# Fitting a nanobody to a MobA-like NTP transferase domain

The surface covered here combines helices, strands and loops, with greasy side chains among charged ones. It belongs to our target, a MobA-like NTP transferase domain-containing protein from Bacillota.

Target: MDIALIYMASGRGRRFGSNKLLYALNGRPLYQYGFIQLQEAARLLHRQEDMCCRLWVVSPYEEILDWCRKQGACVQKNSQAAEGMAASVRLGTACAGTAGAYAFFAADQPFIQGQTIVFFLRGFIRSGRSLGCMACGPRKGNPAIFLARYRPKLLALQGDTGGRQILRDHSEEVWYFSAAAEELQDIDTREDLKQALKML

Starting nanobody: EVQLVESGGGLVQPGGSLRLSCTTSTSLSSFSYLGWYRQAPGKQRELVASINPNDYTIYADSMKGRFTISRDNARNTVFLEMNNLTTEDTAVYYCNAFRRVRRRRFGKYWGQGTQVTVSS

Folding the sequences together gives this model.
């Protein structure tokens, strides 16, 4: 099965006061942490499972696109990032083209681990379900994966909910992967950055 | 405090076999995954194999078919069976684990390492 891995690096972080994804966490911009882990996951899946995983990065920020392209990822500028999460999902789905599944990852989750991503994607394929996401207790959301039959719904998304709307509308088809809370932690404020630094 | 203790390293001839063990101070189910890395002199640590609580496994390409990772939950131990060893397998082998925690503490743990030397 081929899987489109879509890294959404479009968040602005209004409560952060500037572009949070470019702020350094222990000397490395926030957006790079998850990217490196996702790229490692793609490498492991390709080599071990003979799976074709292509990595796409969606961002309005040229600095992020330039760095990720130099790392070998396909990149796509998102001129409509301010319109909400749905624009990022639509664009990522469109630029990835036809795939067996579409998996979405948030760039503000610096502690996600590549090995966890591999276990998630392999577990999803083995589950026989058409939708999947990582969860910790009642917390659900990205990372999330959608089989190809949901491509029309992904392309039709509007507003700020992104793929979560599809997950809610088809909840009986969702496979949940239990992940550690720290792996799903997102960074929204400068206080979150300070706490994240203590975790390194 | 989580501790990882490796054993089973040593000197072996090319074509030989070794079994590495990593014993943890806590239940194996408290980790999101455990595994083995290795580091040859002057090189970065690289993944050898990993296993999760549901027995899903990951192997680096060069180890697939020669190495097998397994676990014994009753003894809090993860094993690496290494077969058909070559001089290129000479390295320090490290046990590694990633802990699931309820608090905001992120837990990636390493053992002290065990030397594997393949030489005639």
């Amino acid at each position: 099965m081929d899987i489109a891995l879509i890294y959404m690096a479009s968040g602005r972080g209004r409560r952060f006061g500037s572009n949070k994804l470019l702020y350094a966490l222990n000397g490395r911009p926030l957006y790079q942490y998850g990217f490196i882990q996702l790229q490692e996951a793609a490498r492991l899946l390709h080599r071990q499972e003979d799976m074709c995983c292509r990595l796409w990065v969606v961002s309005p920020y040229e600095e992020i696109l330039d760095w990720c392209r130099k790392q070998g990822a396909c990149v796509q500028k998102n001129s409509q990032a301010a319109e909400g999460m749905a624009a990022s999902v639509r664009l990522g789905t469109a630029c990835a083209g036809t795939a067996g599944a579409y998996a979405f990852f948030a760039a503000d989750q610096p502690f996600i681990q590549g090995q966890t991503i591999v276990f998630f994607l392999r577990g999803f394929i083995r589950s026989g379900r058409s939708l999947g996401c990582m969860a910790c207790g009642p917390r659900k959301g990205n990372p999330a994966i959608f089989l190809a039959r949901y491509r029309p719904k992904l392309l039709a998304l509007q507003g700020d909910t992104g793929g979560r709307q599809i997950l809610r509308d088809h909840s009986e088809e969702v496979w949940y992967f239990s992940a550690a809370a720290e792996e799903l932690q997102d960074i929204d404020t400068r206080e979150d950055l300070k706490q994240a630094l203590k975790m390194l | 405090e989580v501790q990882l203790v490796e054993s089973g390293g040593g000197l072996v001839q090319p074509g030989g076999s070794l079994r590495l063990s990593c014993t943890t101070s806590t239940s194996l189910s408290s980790f999101s995954y455990l595994g083995w890395y290795r580091q040859a002199p002057g090189k970065q640590r690289e993944l050898v194999a990993s296993i999760n609580p549901n027995d899903y496994t990951i192997y680096a390409d060069s180890m697939k078919g020669r190495f097998t990772i397994s676990r014994d939950n009753a003894r809090n131990t993860v094993f690496l069976e290494m077969n058909n060893l070559t001089t290129e397998d000479t390295a320090v082998y490290y046990c590694n684990a990633f802990r699931r925690v309820r608090r905001r503490r992120f837990g990636k743990y390493w053992g002290q390492g065990t030397q594997v030397t393949v030489s005639s």

Numbering is sequential along each chain, not by antibody convention. All structures, and the effect of every replacement, are computed rather than measured. Each candidate is built on and compared with the parent, the leading design at that point. The starting nanobody has no reliable modelled placement, so its contacts are unknown.

## The CDR2 loop

What do N52W and Y56Q do in CDR2? Prediction: they are expected to hurt. Placement remains uncertain, so contacts cannot explain why.

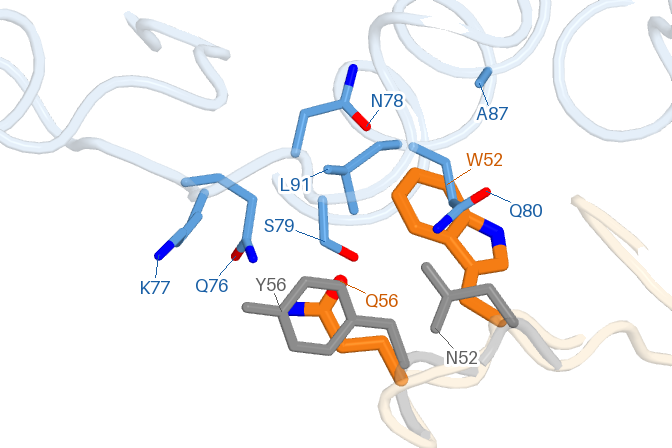
N52W and Y56Q near target N78 and S79, with old side chains gray, new ones orange and target residues blue. These views use one predicted model apiece and draw its polar contacts as dashes; the text counts only contacts that most of the models share.

How about N52I with I58L? Prediction: this candidate is predicted to bind worse, again without a trustworthy pose.

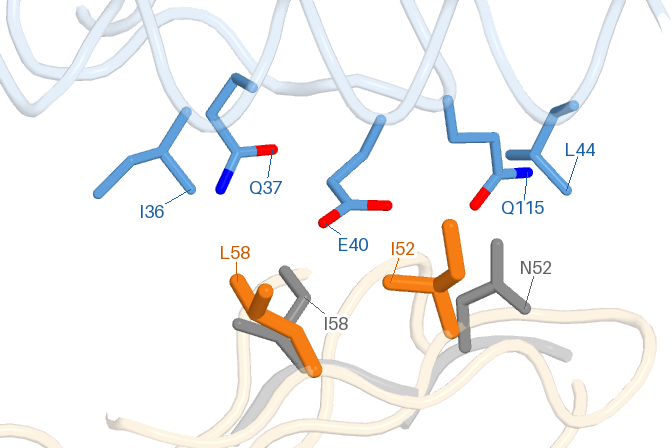
N52I and I58L near target E40, L44 and Q115.

Do the smaller side chains of N52S and I58V change things? Prediction: they are expected to reduce affinity. The pose is still unresolved, and the starting nanobody remains the parent.

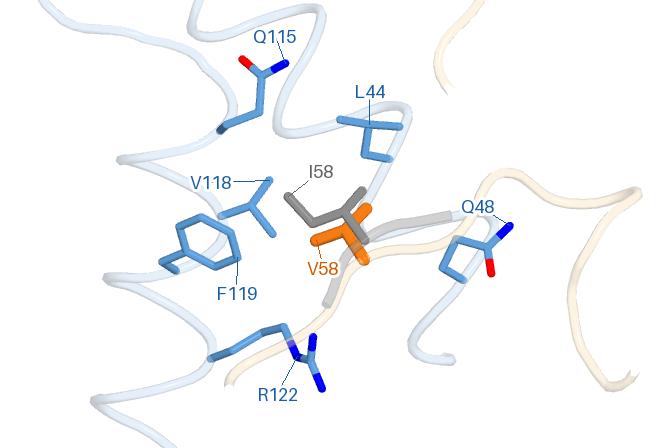
I58V near target V118, F119 and R122.

## CDR3 and its CDR2 neighbors

What happens with R100F and F106Q in CDR3? Prediction: they are expected to enhance affinity greatly, and both carry forward. A credible pose appears, with F100 against target F111, A180, E182 and E183, while Q106 only grazes the surface. F100 plausibly supplies a hydrophobic anchor, though the pair shares the credit.

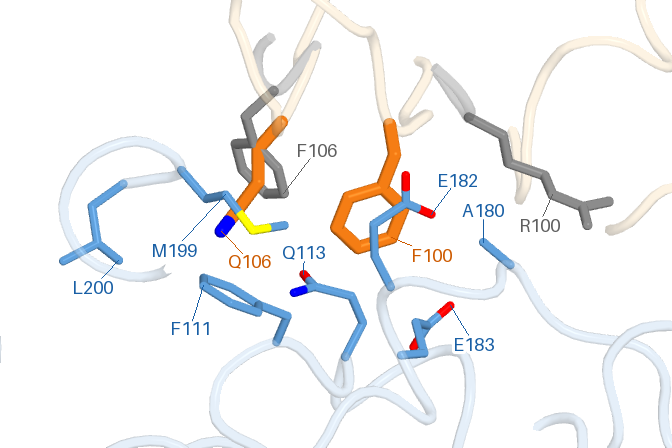
R100F and F106Q near target F111, Q113 and E183.

Binder I58 rests on target Q115, V118 and F119, and F100 lies against F111. What about I58M with F100I? Prediction: the candidate is predicted to bind far worse. M58 keeps its partners, but I100 loses A180 and E183, and binder T57 loses its backbone hydrogen bond to target R122. A branched chain may substitute poorly for a flat ring.

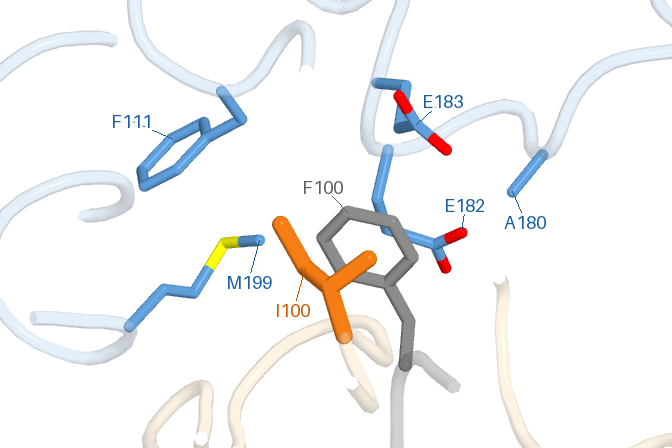
F100I near target F111, E182 and M199.

What if F100L alters that same ring, while R105V replaces an arginine brushing target K198 and M199? Prediction: this is expected to hurt badly. L100 reaches M199 but misses A180, and V105 stays peripheral. Either replacement could be responsible.

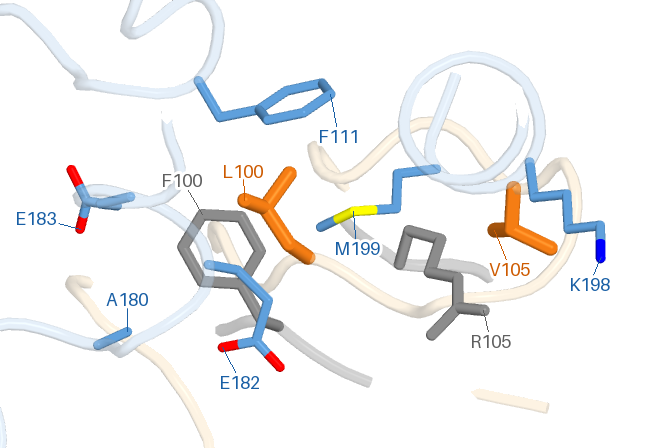
F100L and R105V near target F111, K198 and M199.

S32 in CDR1 skims target A180 and E183, while Y56 covers F119, G123, W175 and F177. How do S32I and Y56D fare? Prediction: affinity is expected to stay about level, so the parent stands. I32 remains marginal, D56 keeps only F119, and the T57 bond disappears. The contacts do not explain this tolerance.

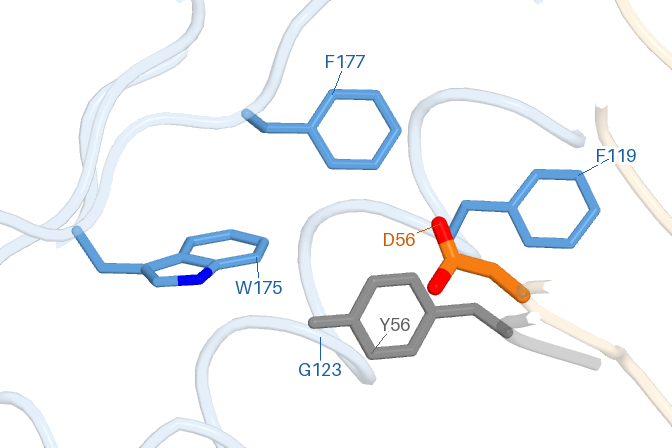
Y56D near target F119, W175 and F177.

Binder N52 touches target F119, and the T57 backbone bonds to R122. What follows from N52K and T57N? Prediction: a large drop in affinity is expected. K52 reaches F177 and bonds to the S178 backbone, but N57 has no lasting contact. The nanobody shifts, losing its hydrogen bond from S50 to target Q115, so the new contacts probably come at the expense of the overall fit.

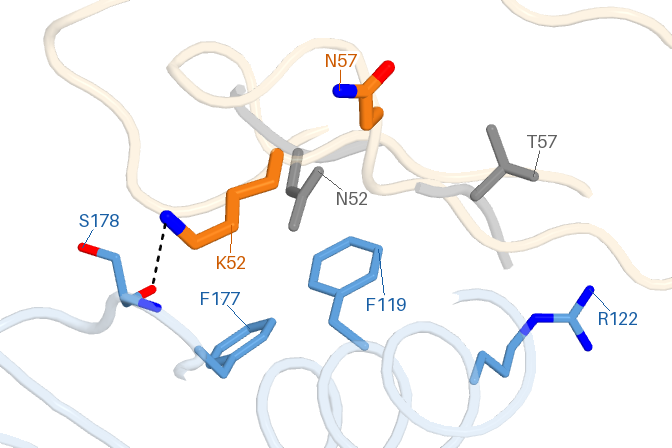
N52K and T57N near target F119, R122 and S178.

Does R105D matter, given the arginine's light contact with target K198 and M199? Prediction: it is expected to hurt. D105 makes no persistent contact, perhaps because aspartate is too short to reach.

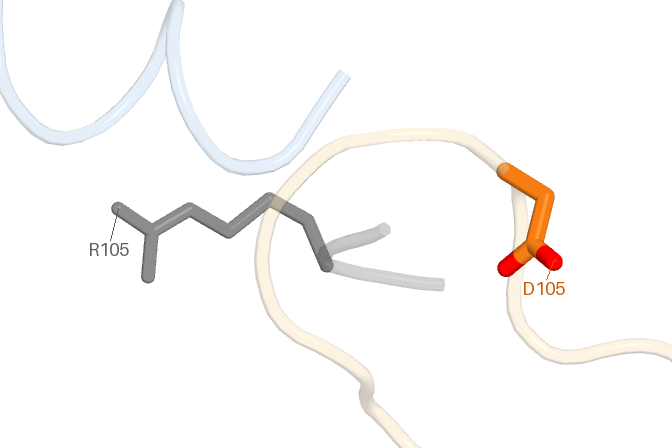
R105D, with no target residue near enough to draw.

Binder S50 bonds to target Q115, beside the patch under I58. What do the rings of S50F and I58F do here? Prediction: the candidate is predicted to bind much worse. Both rings reach L44 and V118, but hydrogen bonds from binder S50, Y37 and T57 vanish. Binder Y33 gains one to Q115, yet the added bulk seems to disrupt a close polar fit.

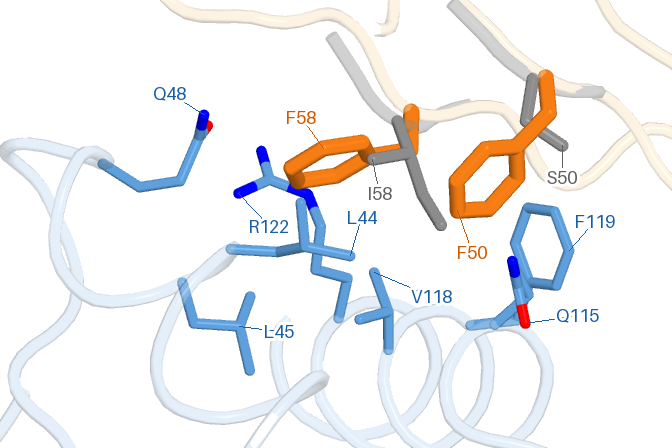
S50F and I58F near target L44, Q115 and V118.

## Near the target's C-terminus

R104 in CDR3 only brushes target M199. What does R104G do? Prediction: it is expected to help, and it joins the parent. G104 itself makes little contact, but neighboring R105 now hydrogen-bonds to the target's K198 backbone. Glycine's flexibility may let the loop settle.

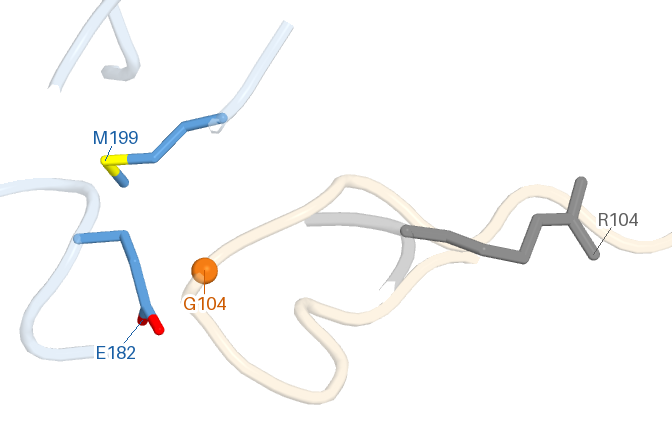
R104G near target E182 and M199.

The binder's Y59 backbone bonds to target Q48, and F100 sits by F111. What comes of Y59N with F100H? Prediction: they are expected to reduce affinity sharply. N59 keeps the backbone bond and H100 gains a bond to E183, but A180 contact goes, as does R105's hold on K198 and M199. A polar ring may suit this site less, although Y59N could contribute.

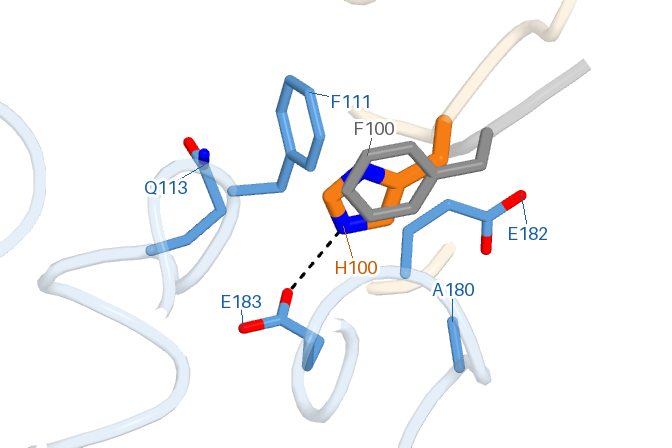
F100H near target F111, E182 and E183.

## Around target Q115 and F119

What about S50M and Y59D, at positions bonded to target Q115 and Q48, respectively? Prediction: the pair is expected to hurt considerably. D59 retains its backbone bond, whereas M50 merely grazes F119. Binder Y33 picks up Q115, but R105 releases K198. Losing the serine hydroxyl is one plausible cost.

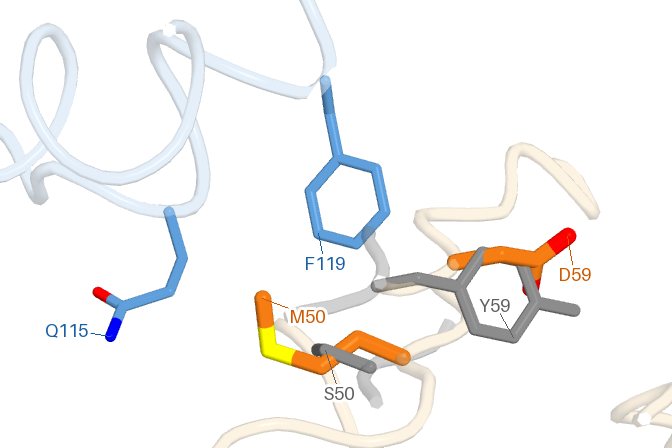
S50M and Y59D, with target Q115 and F119.

## From CDR3 to CDR1 and CDR2

R105 bonds to the target's K198 backbone and lies along M199. How does R105F compare? Prediction: it is predicted to bind far worse. F105 only skims M199 and L200, although G104 gains a backbone bond to M199. Arginine's combination of reach and hydrogen-bond donors probably matters.

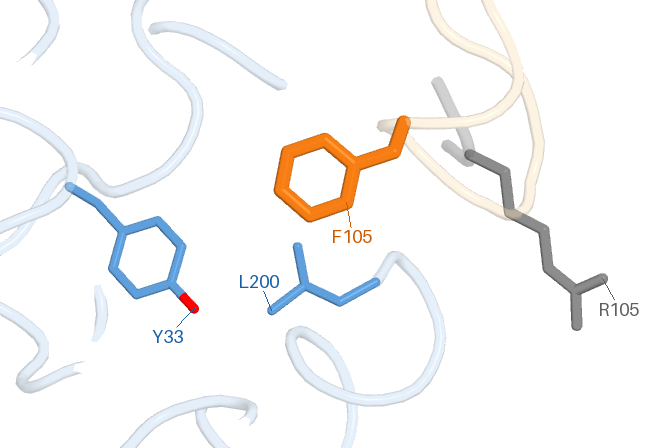
R105F with the target's Y33 and L200.

In CDR1, S32 lightly touches target A180 and E183, and Y33 leans on Q115 and F119. What do S32I and Y33F do? Prediction: little change in affinity is expected, and neither is kept. I32 stays marginal, while F33 retains both partners and adds Q113, suggesting that the hydroxyl is dispensable.

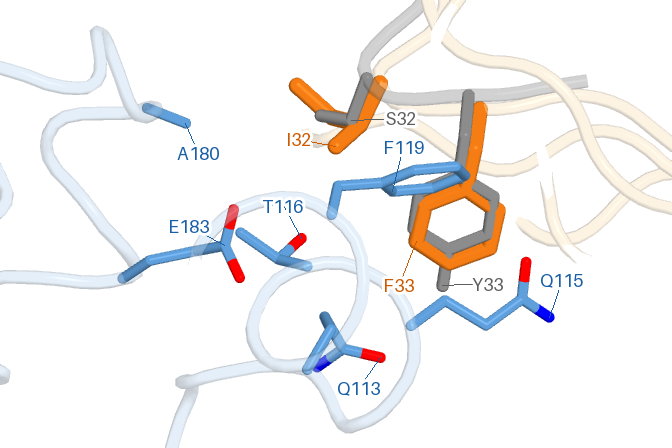
S32I and Y33F near target Q115, F119 and E183.

What does S50M do alone, replacing the serine bonded to target Q115? Prediction: it is expected to reduce affinity greatly. M50 touches Q115 and F119 without that bond, and binder I58 loses contact with Q115. Together with the phenylalanine candidate, this suggests a site suited to something small and polar.

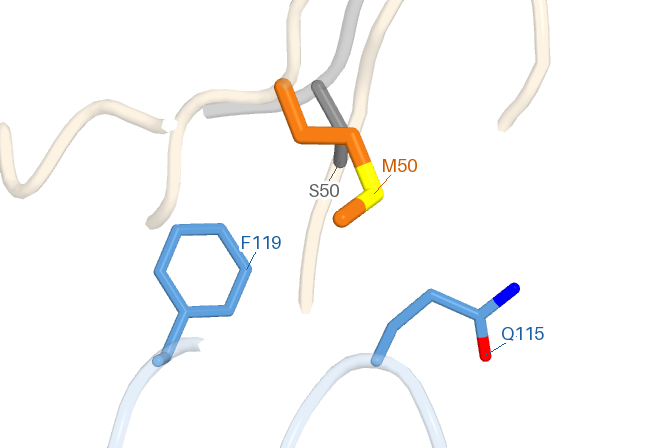
S50M near target Q115 and F119.

Binder Y56 spans target F119, G123, R126, W175 and F177. What is the effect of Y56F? Prediction: it is predicted to bind about as well, leaving the parent in place. F56 keeps all but R126, though binder R105 loses its K198 bond. As aspartate was also tolerated alongside S32I, this position appears permissive.

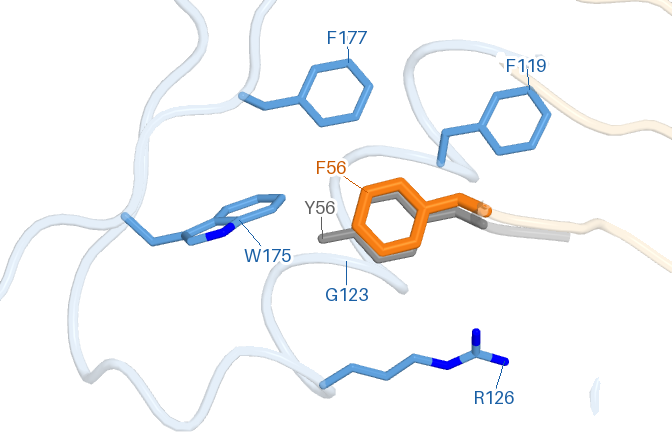
Y56F near target F119, W175 and F177.

F100 contacts target F111 and A180, plus acidic E182 and E183. How does the positive charge of F100K fare? Prediction: it is expected to hurt severely. The pose becomes unreliable, as it was with the original arginine, suggesting that this site needs hydrophobic contact more than charge pairing.

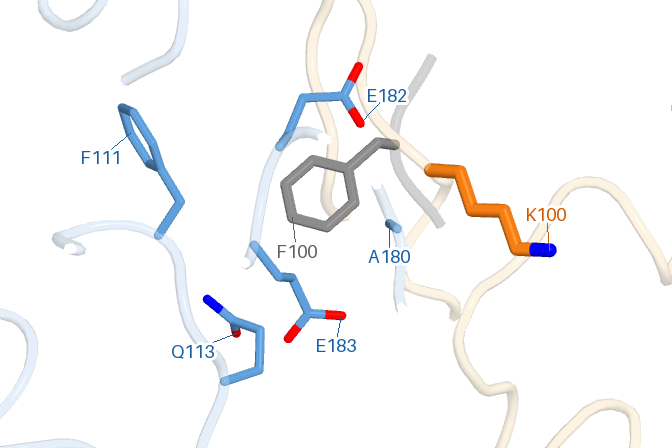
F100K near target F111, E182 and E183.

## What this target wants

The best design carries R100F, R104G and F106Q, and is predicted to bind far better than the start.

Final nanobody: EVQLVESGGGLVQPGGSLRLSCTTSTSLSSFSYLGWYRQAPGKQRELVASINPNDYTIYADSMKGRFTISRDNARNTVFLEMNNLTTEDTAVYYCNAFRFVRRGRQGKYWGQGTQVTVSS

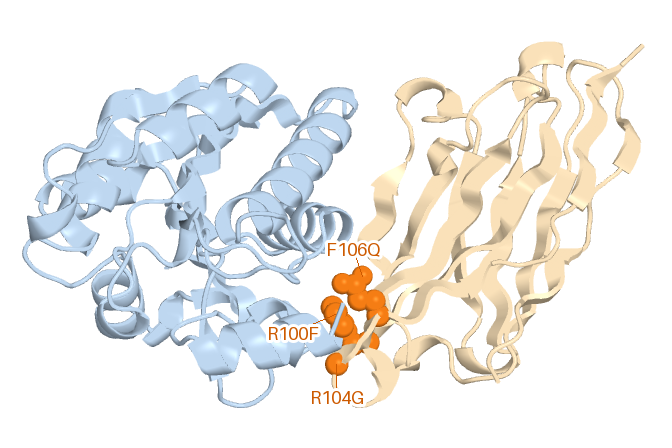
The final complex, with the target pale blue, the binder pale orange and changed side chains as orange spheres.

The predictions favor phenylalanine at binder position 100 against target F111, and a small polar serine at 50, which joins framework Y37 in bonding to target Q115. They also favor glycine at 104 beside R105, which reaches the target's K198 backbone.

Binder Y33, N52, Y56 and I58 surround target F119, although positions 33 and 56 tolerate some change. The binder's T57 and Y59 backbones bond to target R122 and Q48, and framework K64 forms a salt bridge with target E49. These last three contacts are modelled, but none is tested alone.

The predictions argue against bulk at 50, lysine at 100, and aspartate or phenylalanine at 105. Aliphatic residues and histidine at 100 also look unfavorable, though they appear only in pairs. Extra contacts seem to offer little when they displace the existing fit.